How does a small protein grip a surface that is partly greasy and partly charged? The site here, on a rubrerythrin diiron-binding domain-containing protein from Thermodesulfobacteriota, mixes aliphatic and aromatic side chains with lysines, an arginine and glutamates. A binder has to cover the nonpolar parts without stranding the polar ones.

The target sequence: MDMFEFSIQMEKDAESLYRKMADEAPVEGIKKVLLMLAEDEVHHRVAIENLQKKLDVDPAPGTALDIKTVFDEMKDDKELTNISVDAVEDYQKAVEIEKRGMEFYQEKFSEADDPTSKKLFELLMKQETYHLRTVENLLEMVQNPSWWVENAEFNPTDSNSY

The starting design, a helical minibinder of 94 residues: SSSSAALAAIMLEFAREQLVDEFESRYPGLDLDEFLERLERAESLEEAREIIRAEVRRMREEFGIDPDDLFYFILQALVFYRFAEELREARRRQ

Co-folded model of the target and the binder:
Amino acid sequence: MDMFEFSIQMEKDAESLYRKMADEAPVEGIKKVLLMLAEDEVHHRVAIENLQKKLDVDPAPGTALDIKTVFDEMKDDKELTNISVDAVEDYQKAVEIEKRGMEFYQEKFSEADDPTSKKLFELLMKQETYHLRTVENLLEMVQNPSWWVENAEFNPTDSNSY
Amino acid sequence: SSSSAALAAIMLEFAREQLVDEFESRYPGLDLDEFLERLERAESLEEAREIIRAEVRRMREEFGIDPDDLFYFILQALVFYRFAEELREARRRQ
């Protein structure tokens, strides 16, 4: 699988994980954030697909691989996404996926010579880094729920702050 | 390394832009500059939380911010703080 197909699959896996986590989210505010992250992954995937189409008109030499073989290798990554669910484990997995995405797009940004590709990879690197910090904060909240419960104004559906 | 401080500075500015673009455009008259300057200088998570809590109360009382947006604002503000903390740490290593 070439880098576009690998990154597209990575974004799909991230989207699926975030939607699962949103279905299980304990509060509406967390659910909303997780659904927004899932939508961002959709936007990332679409942007990568569009770049792939432009480069197929003038493709870089030596980047083509046997798609079937590379796709089979990505199935092993899907096995990592099938871990039996503890909410904390899902957030930890999301952190790892975002770290991998951040590192991947940072590498692709440094390697890219085409201005369009370089601009996209820079944006994706920034967004994955932002997502990483967001999920790290969510993980901390899930692990320390007493902090969030005591701060009712962090949950706008809680009327105690009036 | 010096590239670590540069990345943290880039991400801090990106996080600032995310907050400003999302909330100032949605709530006319809202100005987050002073809040973000104070938050950038916070020296602990506990201090950052207090600054954010005060700003949430001000936004709710003065701008009638949509309750559904408050949690998202808090989370984005915490991301901004983490990049500010990372920048300070990176600069101390230099």

Every structure, and every gain, loss or tie in affinity, is computed rather than measured. All substitutions are in the binder, and each mutant is compared with its parent, the best design so far.

Problem: What happens with Phe14Leu in helix 1 and Arg60Gly in helix 3?

Solution: Predicted affinity decreases. Phe14 lies against the target's Lys126, Gln127 and Tyr130, while Arg60 only grazes its Glu153. Neither replacement holds a contact, and the binder shifts. Leucine may be too small to stand in for the ring, though glycine could also weaken helix 3.

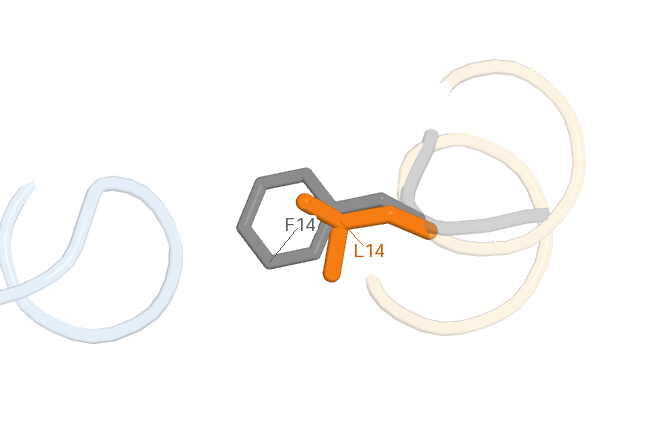
Phe14Leu, with the old binder overlaid on the new pose, the old side chain gray and the new orange; target residues, blue elsewhere, are too distant to appear. Here and below, any dashes link polar atoms that lie close in one sampled model; the discussion ignores those that don't recur across predictions.

Problem: How do Leu75Ser and Glu86Phe, both in helix 4, fare?

Solution: The mutant is predicted to bind much worse, with no reliable pose. In the parent, Leu75 nestles among the target's Val33, Thr134, Asn137 and Leu138, and Glu86 forms a salt bridge with its Arg133. Serine would fill little of that pocket, and phenylalanine cannot pair with a charge.

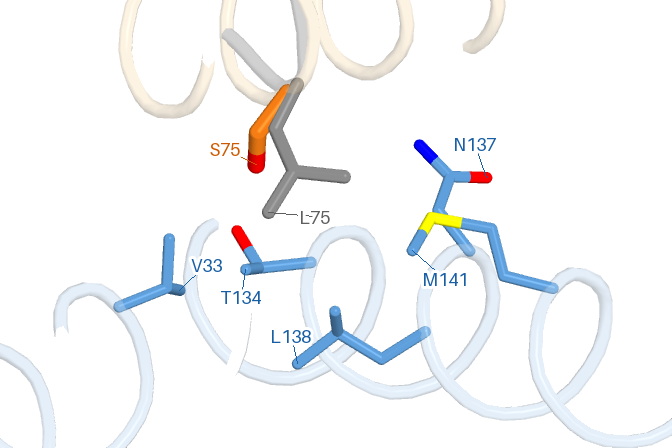
Leu75Ser, placed on the parent's pose, near target Val33, Thr134 and Leu138.

Problem: What about Arg49Met in helix 3 with Leu75Trp?

Solution: Predicted affinity decreases sharply, and no dependable pose emerges. Tryptophan may be too bulky for leucine's pocket, but the mutant also gives up Arg49, which rests on target Trp147.

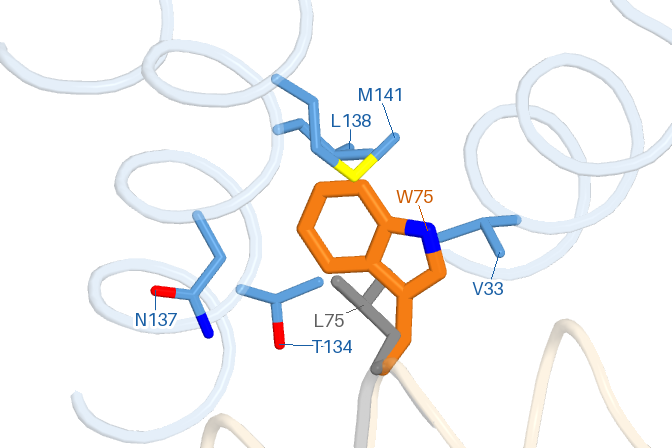
Leu75Trp, placed on the parent's pose, near target Val33, Asn137 and Leu138.

Problem: What do two tyrosines, Arg49Tyr and helix 4's Phe83Tyr, do?

Solution: Binding is predicted to be far worse. Phe83 normally sits against the target's Thr129, Tyr130 and Arg133, where an added hydroxyl might be awkward. Without a trustworthy pose, the cause stays open.

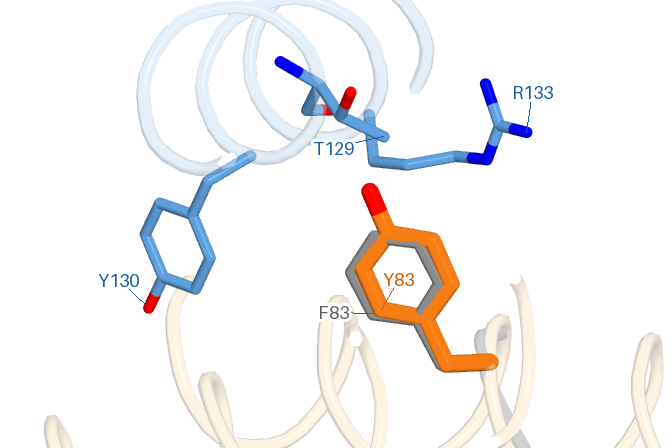
Phe83Tyr, placed on the parent's pose, beside target Thr129, Tyr130 and Arg133.

Problem: What follows from Ile10Glu in helix 1 and Tyr72Phe in helix 4?

Solution: Predicted affinity is about unchanged, and the parent stays. Glu10 adds a salt bridge to target Lys126 but also approaches the like-charged Glu122, so the effects may cancel. Phe72 covers the target's Val33 and Met36 as tyrosine does, suggesting the hydroxyl is dispensable.

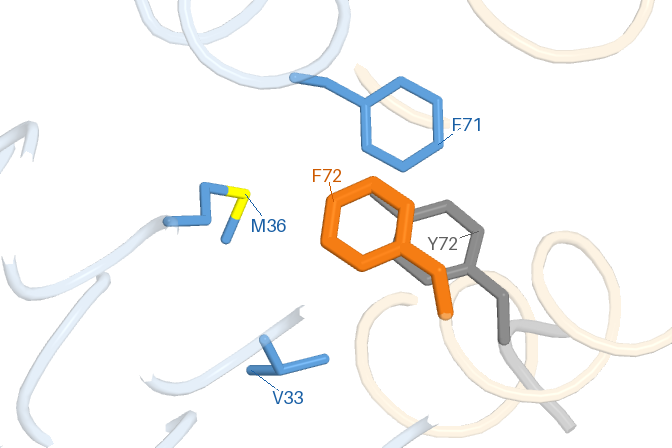
Tyr72Phe beside target Val33 and Met36.

Problem: How does the trio of Arg57Asp in helix 3, Leu75Asp and Glu86Ile perform?

Solution: It is predicted to bind much worse, and its pose is uncertain. Arg57 has no lasting target contact to lose. Likelier causes are a charge forced into Leu75's largely nonpolar pocket and the loss of Glu86's bridge to target Arg133.

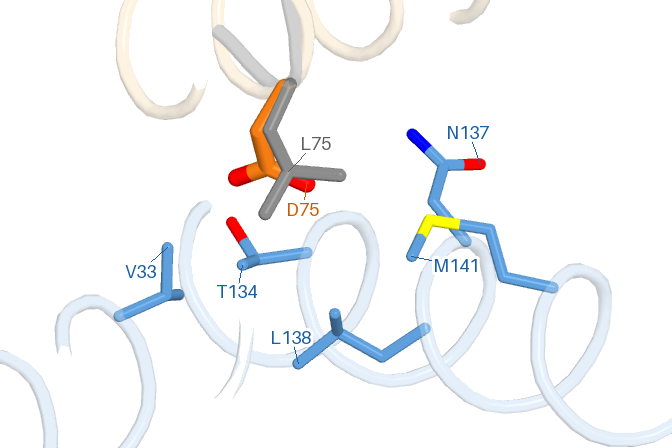
Leu75Asp, placed on the parent's pose, near target Val33, Thr134 and Leu138.

Problem: And Arg49Thr with Gln76Phe in helix 4?

Solution: Predicted affinity decreases, again without a reliable pose. The parent's Gln76 hydrogen-bonds to target Tyr130, which phenylalanine cannot do, and threonine may not reach target Trp147 as Arg49 does.

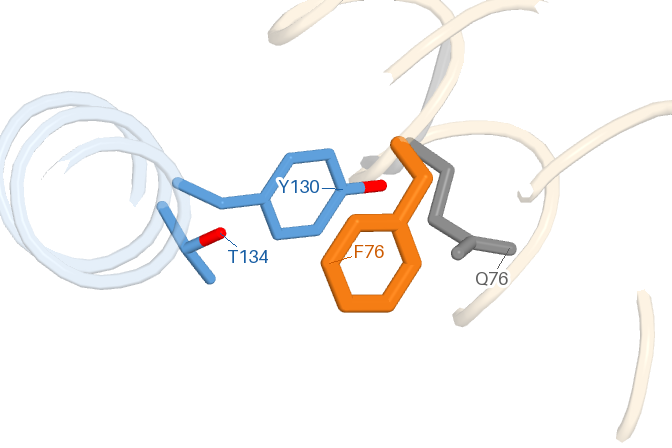
Gln76Phe, placed on the parent's pose, beside target Tyr130 and Thr134.

Problem: What comes of Leu75Val and Arg82Asp, both in helix 4?

Solution: Predicted affinity increases, and this mutant becomes the parent. Arg82 bridges to target Glu136 but crowds the positive Arg133. Aspartate gives up both interactions and keeps the hydrogen bond to target Asn137. Since Val75 only brushes its pocket, relief of charge repulsion is a plausible explanation, though the substitutions are not tested separately.

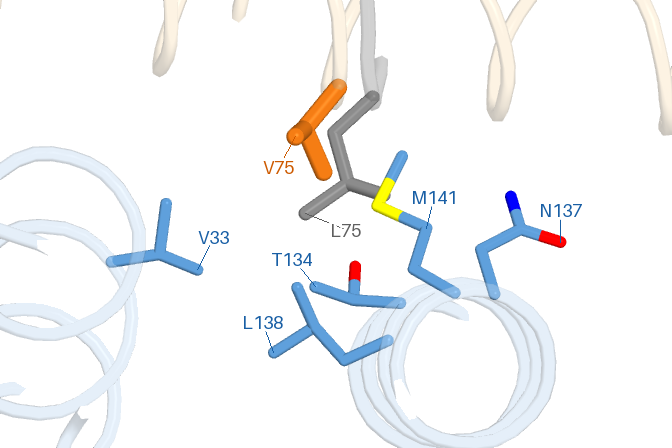
Leu75Val among target Val33, Thr134, Leu138 and Met141.

Problem: What is the effect of Glu22Asn in helix 1, with Pro67Glu and Ile74His in helix 4?

Solution: The mutant is predicted to bind better, and all three carry forward. Position 74 trades the target's Phe154 for Trp147, whose ring may suit histidine. Asn22 loses a faint touch on target Met36, and Glu67 gains one on target Glu153. These small changes do not clearly explain the gain.

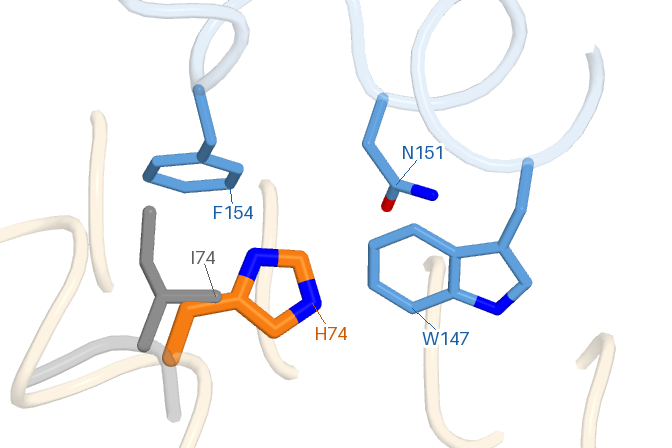
Ile74His near target Trp147, Asn151 and Phe154.

Problem: How does helix 4 respond to Phe71Trp and Phe83Tyr?

Solution: Predicted affinity decreases steeply. Phe71 fits against the target's Gly29, Ile30, Val33, Met141 and Phe154. Tryptophan reaches target Val27 and Trp147 but leaves Ile30 and Val33, perhaps because it cannot sit as deep. Tyr83 hydrogen-bonds to the backbone of target Thr129, yet both mutants carrying it fare badly.

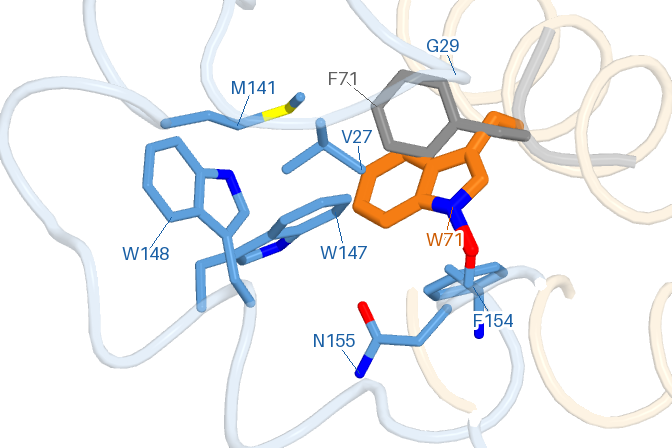
Phe71Trp near target Gly29, Met141, Trp147 and Phe154.

Problem: What about Leu70Ile and Asp82Asn, also in helix 4?

Solution: Binding is predicted to be much worse. Ile70 gains contact with target Phe154 and Asn82 keeps the bond to target Asn137, so contacts do not explain it. Losing the negative charge near target Arg133 may matter, as may isoleucine's poorer fit in a helix.

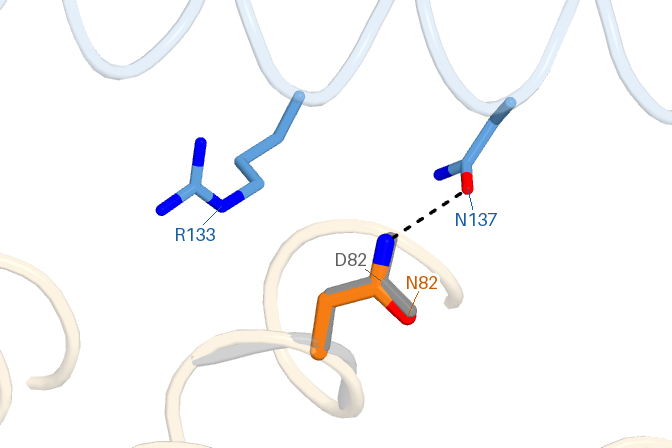
Asp82Asn beside target Arg133 and Asn137, with the old binder overlaid on the new pose.

Problem: What happens when Ala15Met in helix 1 joins Leu70Ile and Tyr72Phe?

Solution: Predicted affinity decreases. Met15 still touches target Tyr130, Phe72 keeps tyrosine's partners, and Ile70 makes no stable contact. However, the binder's Gln18 and Val79 lose Tyr130, hinting that methionine crowds that ring. Target Lys32 also switches its salt bridge from binder Asp69 to Asp68.

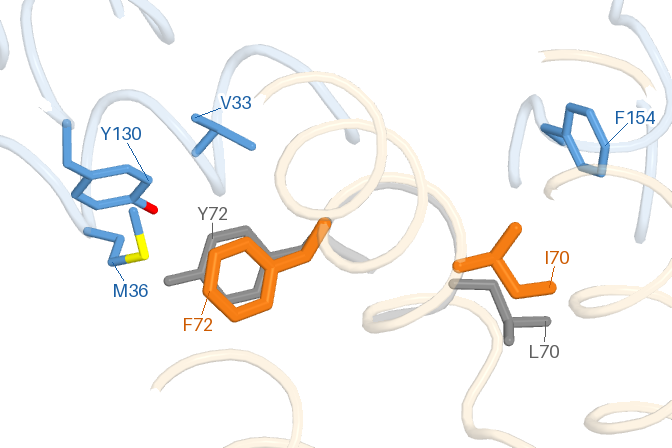
Tyr72Phe and Leu70Ile with target Val33, Met36, Tyr130 and Phe154.

Problem: How do Leu7Val and Phe14Leu, both in helix 1, turn out?

Solution: This mutant is predicted to bind far worse and has no convincing pose. Leu7 makes no regular target contact, whereas Phe14 spans the target's Lys126, Gln127 and Tyr130. A second setback with Leu14 points to the ring, although Val7 could disturb the fold.

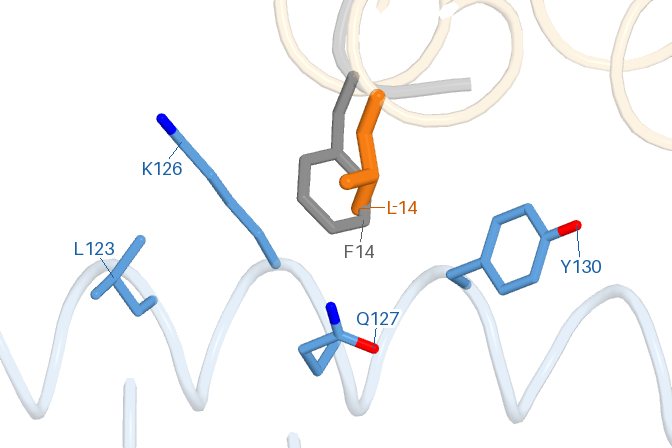
Phe14Leu near target Leu123, Lys126, Gln127 and Tyr130.

Problem: What do Ile10Ser and Tyr72Leu bring?

Solution: Predicted affinity increases, making this the new parent. Ser10 replaces packing on target Lys126 with a hydrogen bond, and Leu72 still covers the target's Val33 and Met36. The smaller side chains may let the binder settle closer: its Phe71 adds target Leu138 and Trp147, and its Asp68 bonds to the backbone of target Gly29.

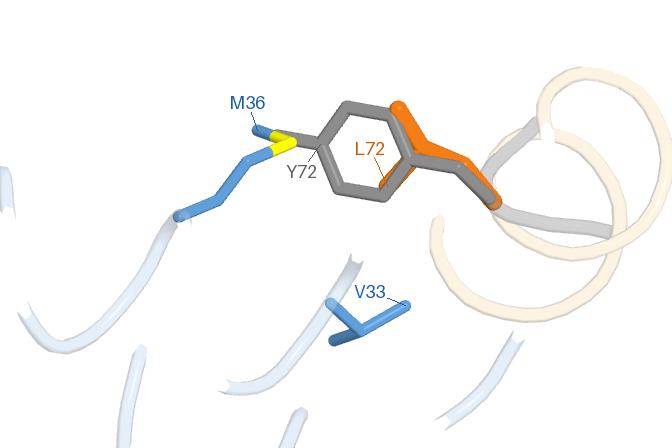
Tyr72Leu beside target Val33 and Met36.

Problem: What results from Phe14Tyr, with Val75Leu and Leu78Met in helix 4?

Solution: Predicted affinity holds roughly level, so the parent is kept. Tyr14 leaves target Lys126 but stays on Tyr130 and hydrogen-bonds to Gln127. Leu75 refills its original pocket, where valine leans on target Met141, and Met78, like leucine, only skims target Asn137. Either aliphatic residue seems acceptable at 75.

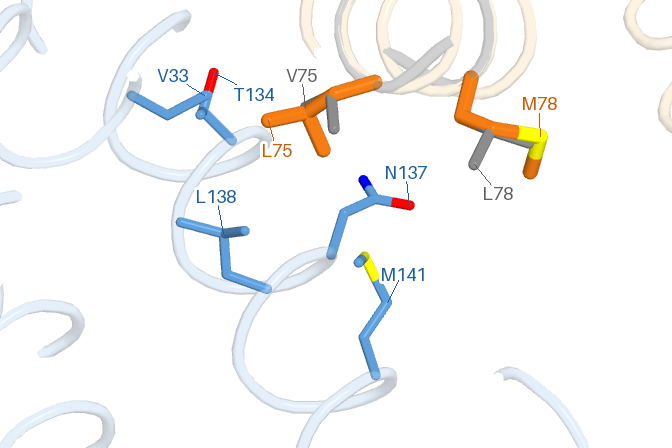
Val75Leu and Leu78Met near target Val33, Asn137, Leu138 and Met141, with the old binder overlaid on the new pose.

Problem: How do two glutamines, Leu72Gln and His74Gln, behave?

Solution: The mutant is predicted to bind much worse, and the pose moves. Gln72 keeps target Val33 but loses Met36, while Gln74 leaves target Trp147 for Phe154. The binder's Phe71 also loses target Leu138 and Trp147. Flexible amides probably suit these greasy surfaces poorly.

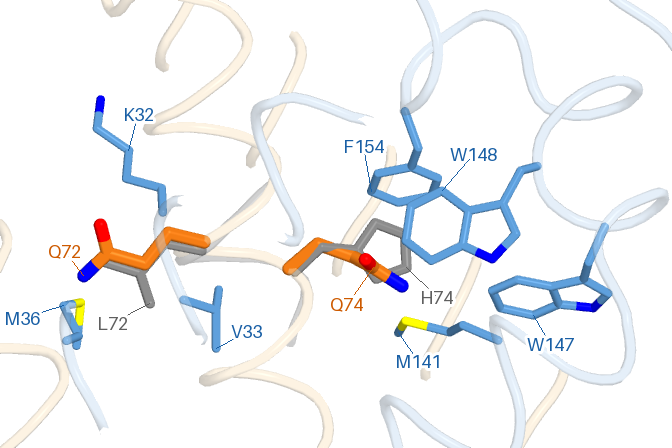
His74Gln and Leu72Gln near target Val33, Met36, Trp147 and Phe154.

The best design carries Ile10Ser, Glu22Asn, Pro67Glu, Tyr72Leu, Ile74His, Leu75Val and Arg82Asp. It is predicted to bind far better than the start, with a confidently modelled interface.

Its sequence: SSSSAALAASMLEFAREQLVDNFESRYPGLDLDEFLERLERAESLEEAREIIRAEVRRMREEFGIDEDDLFLFHVQALVFYDFAEELREARRRQ

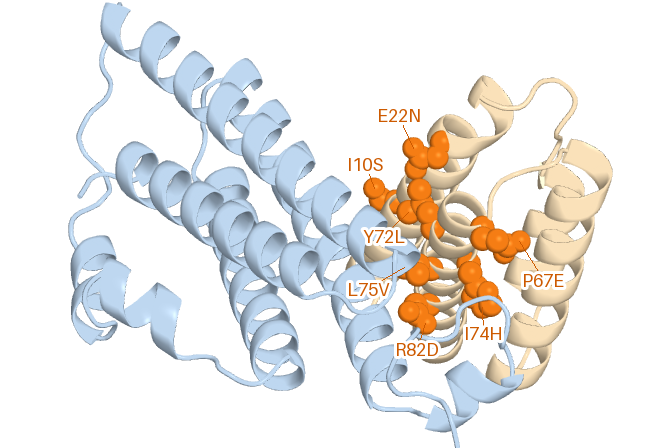
The final complex, with the target pale blue, the binder pale orange and side chains that differ from the start as orange spheres.

The predictions favor a nonpolar core on binder helix 4: phenylalanine at 71 among the target's Ile30, Val33, Leu138 and Met141, a hydrophobe such as leucine at 72, and valine or leucine at 75, with His74 against target Trp147. Around target Tyr130, they favor an aromatic ring at binder position 14, a small residue at 15, Gln76 for its hydrogen bond, and Val79 and Phe83 for packing. At the rim, the binder's Ser10 meets target Lys126, Asp69 pairs with target Lys32, and Asp82 and Glu86 offer negative charge near target Arg133.

They disfavor tryptophan at 71, serine, aspartate or tryptophan at 75, leucine at 14, tyrosine at 83, glutamines at 72 and 74, and removing the acids at 82 and 86. Because every mutant combines substitutions, each of these preferences remains an inference.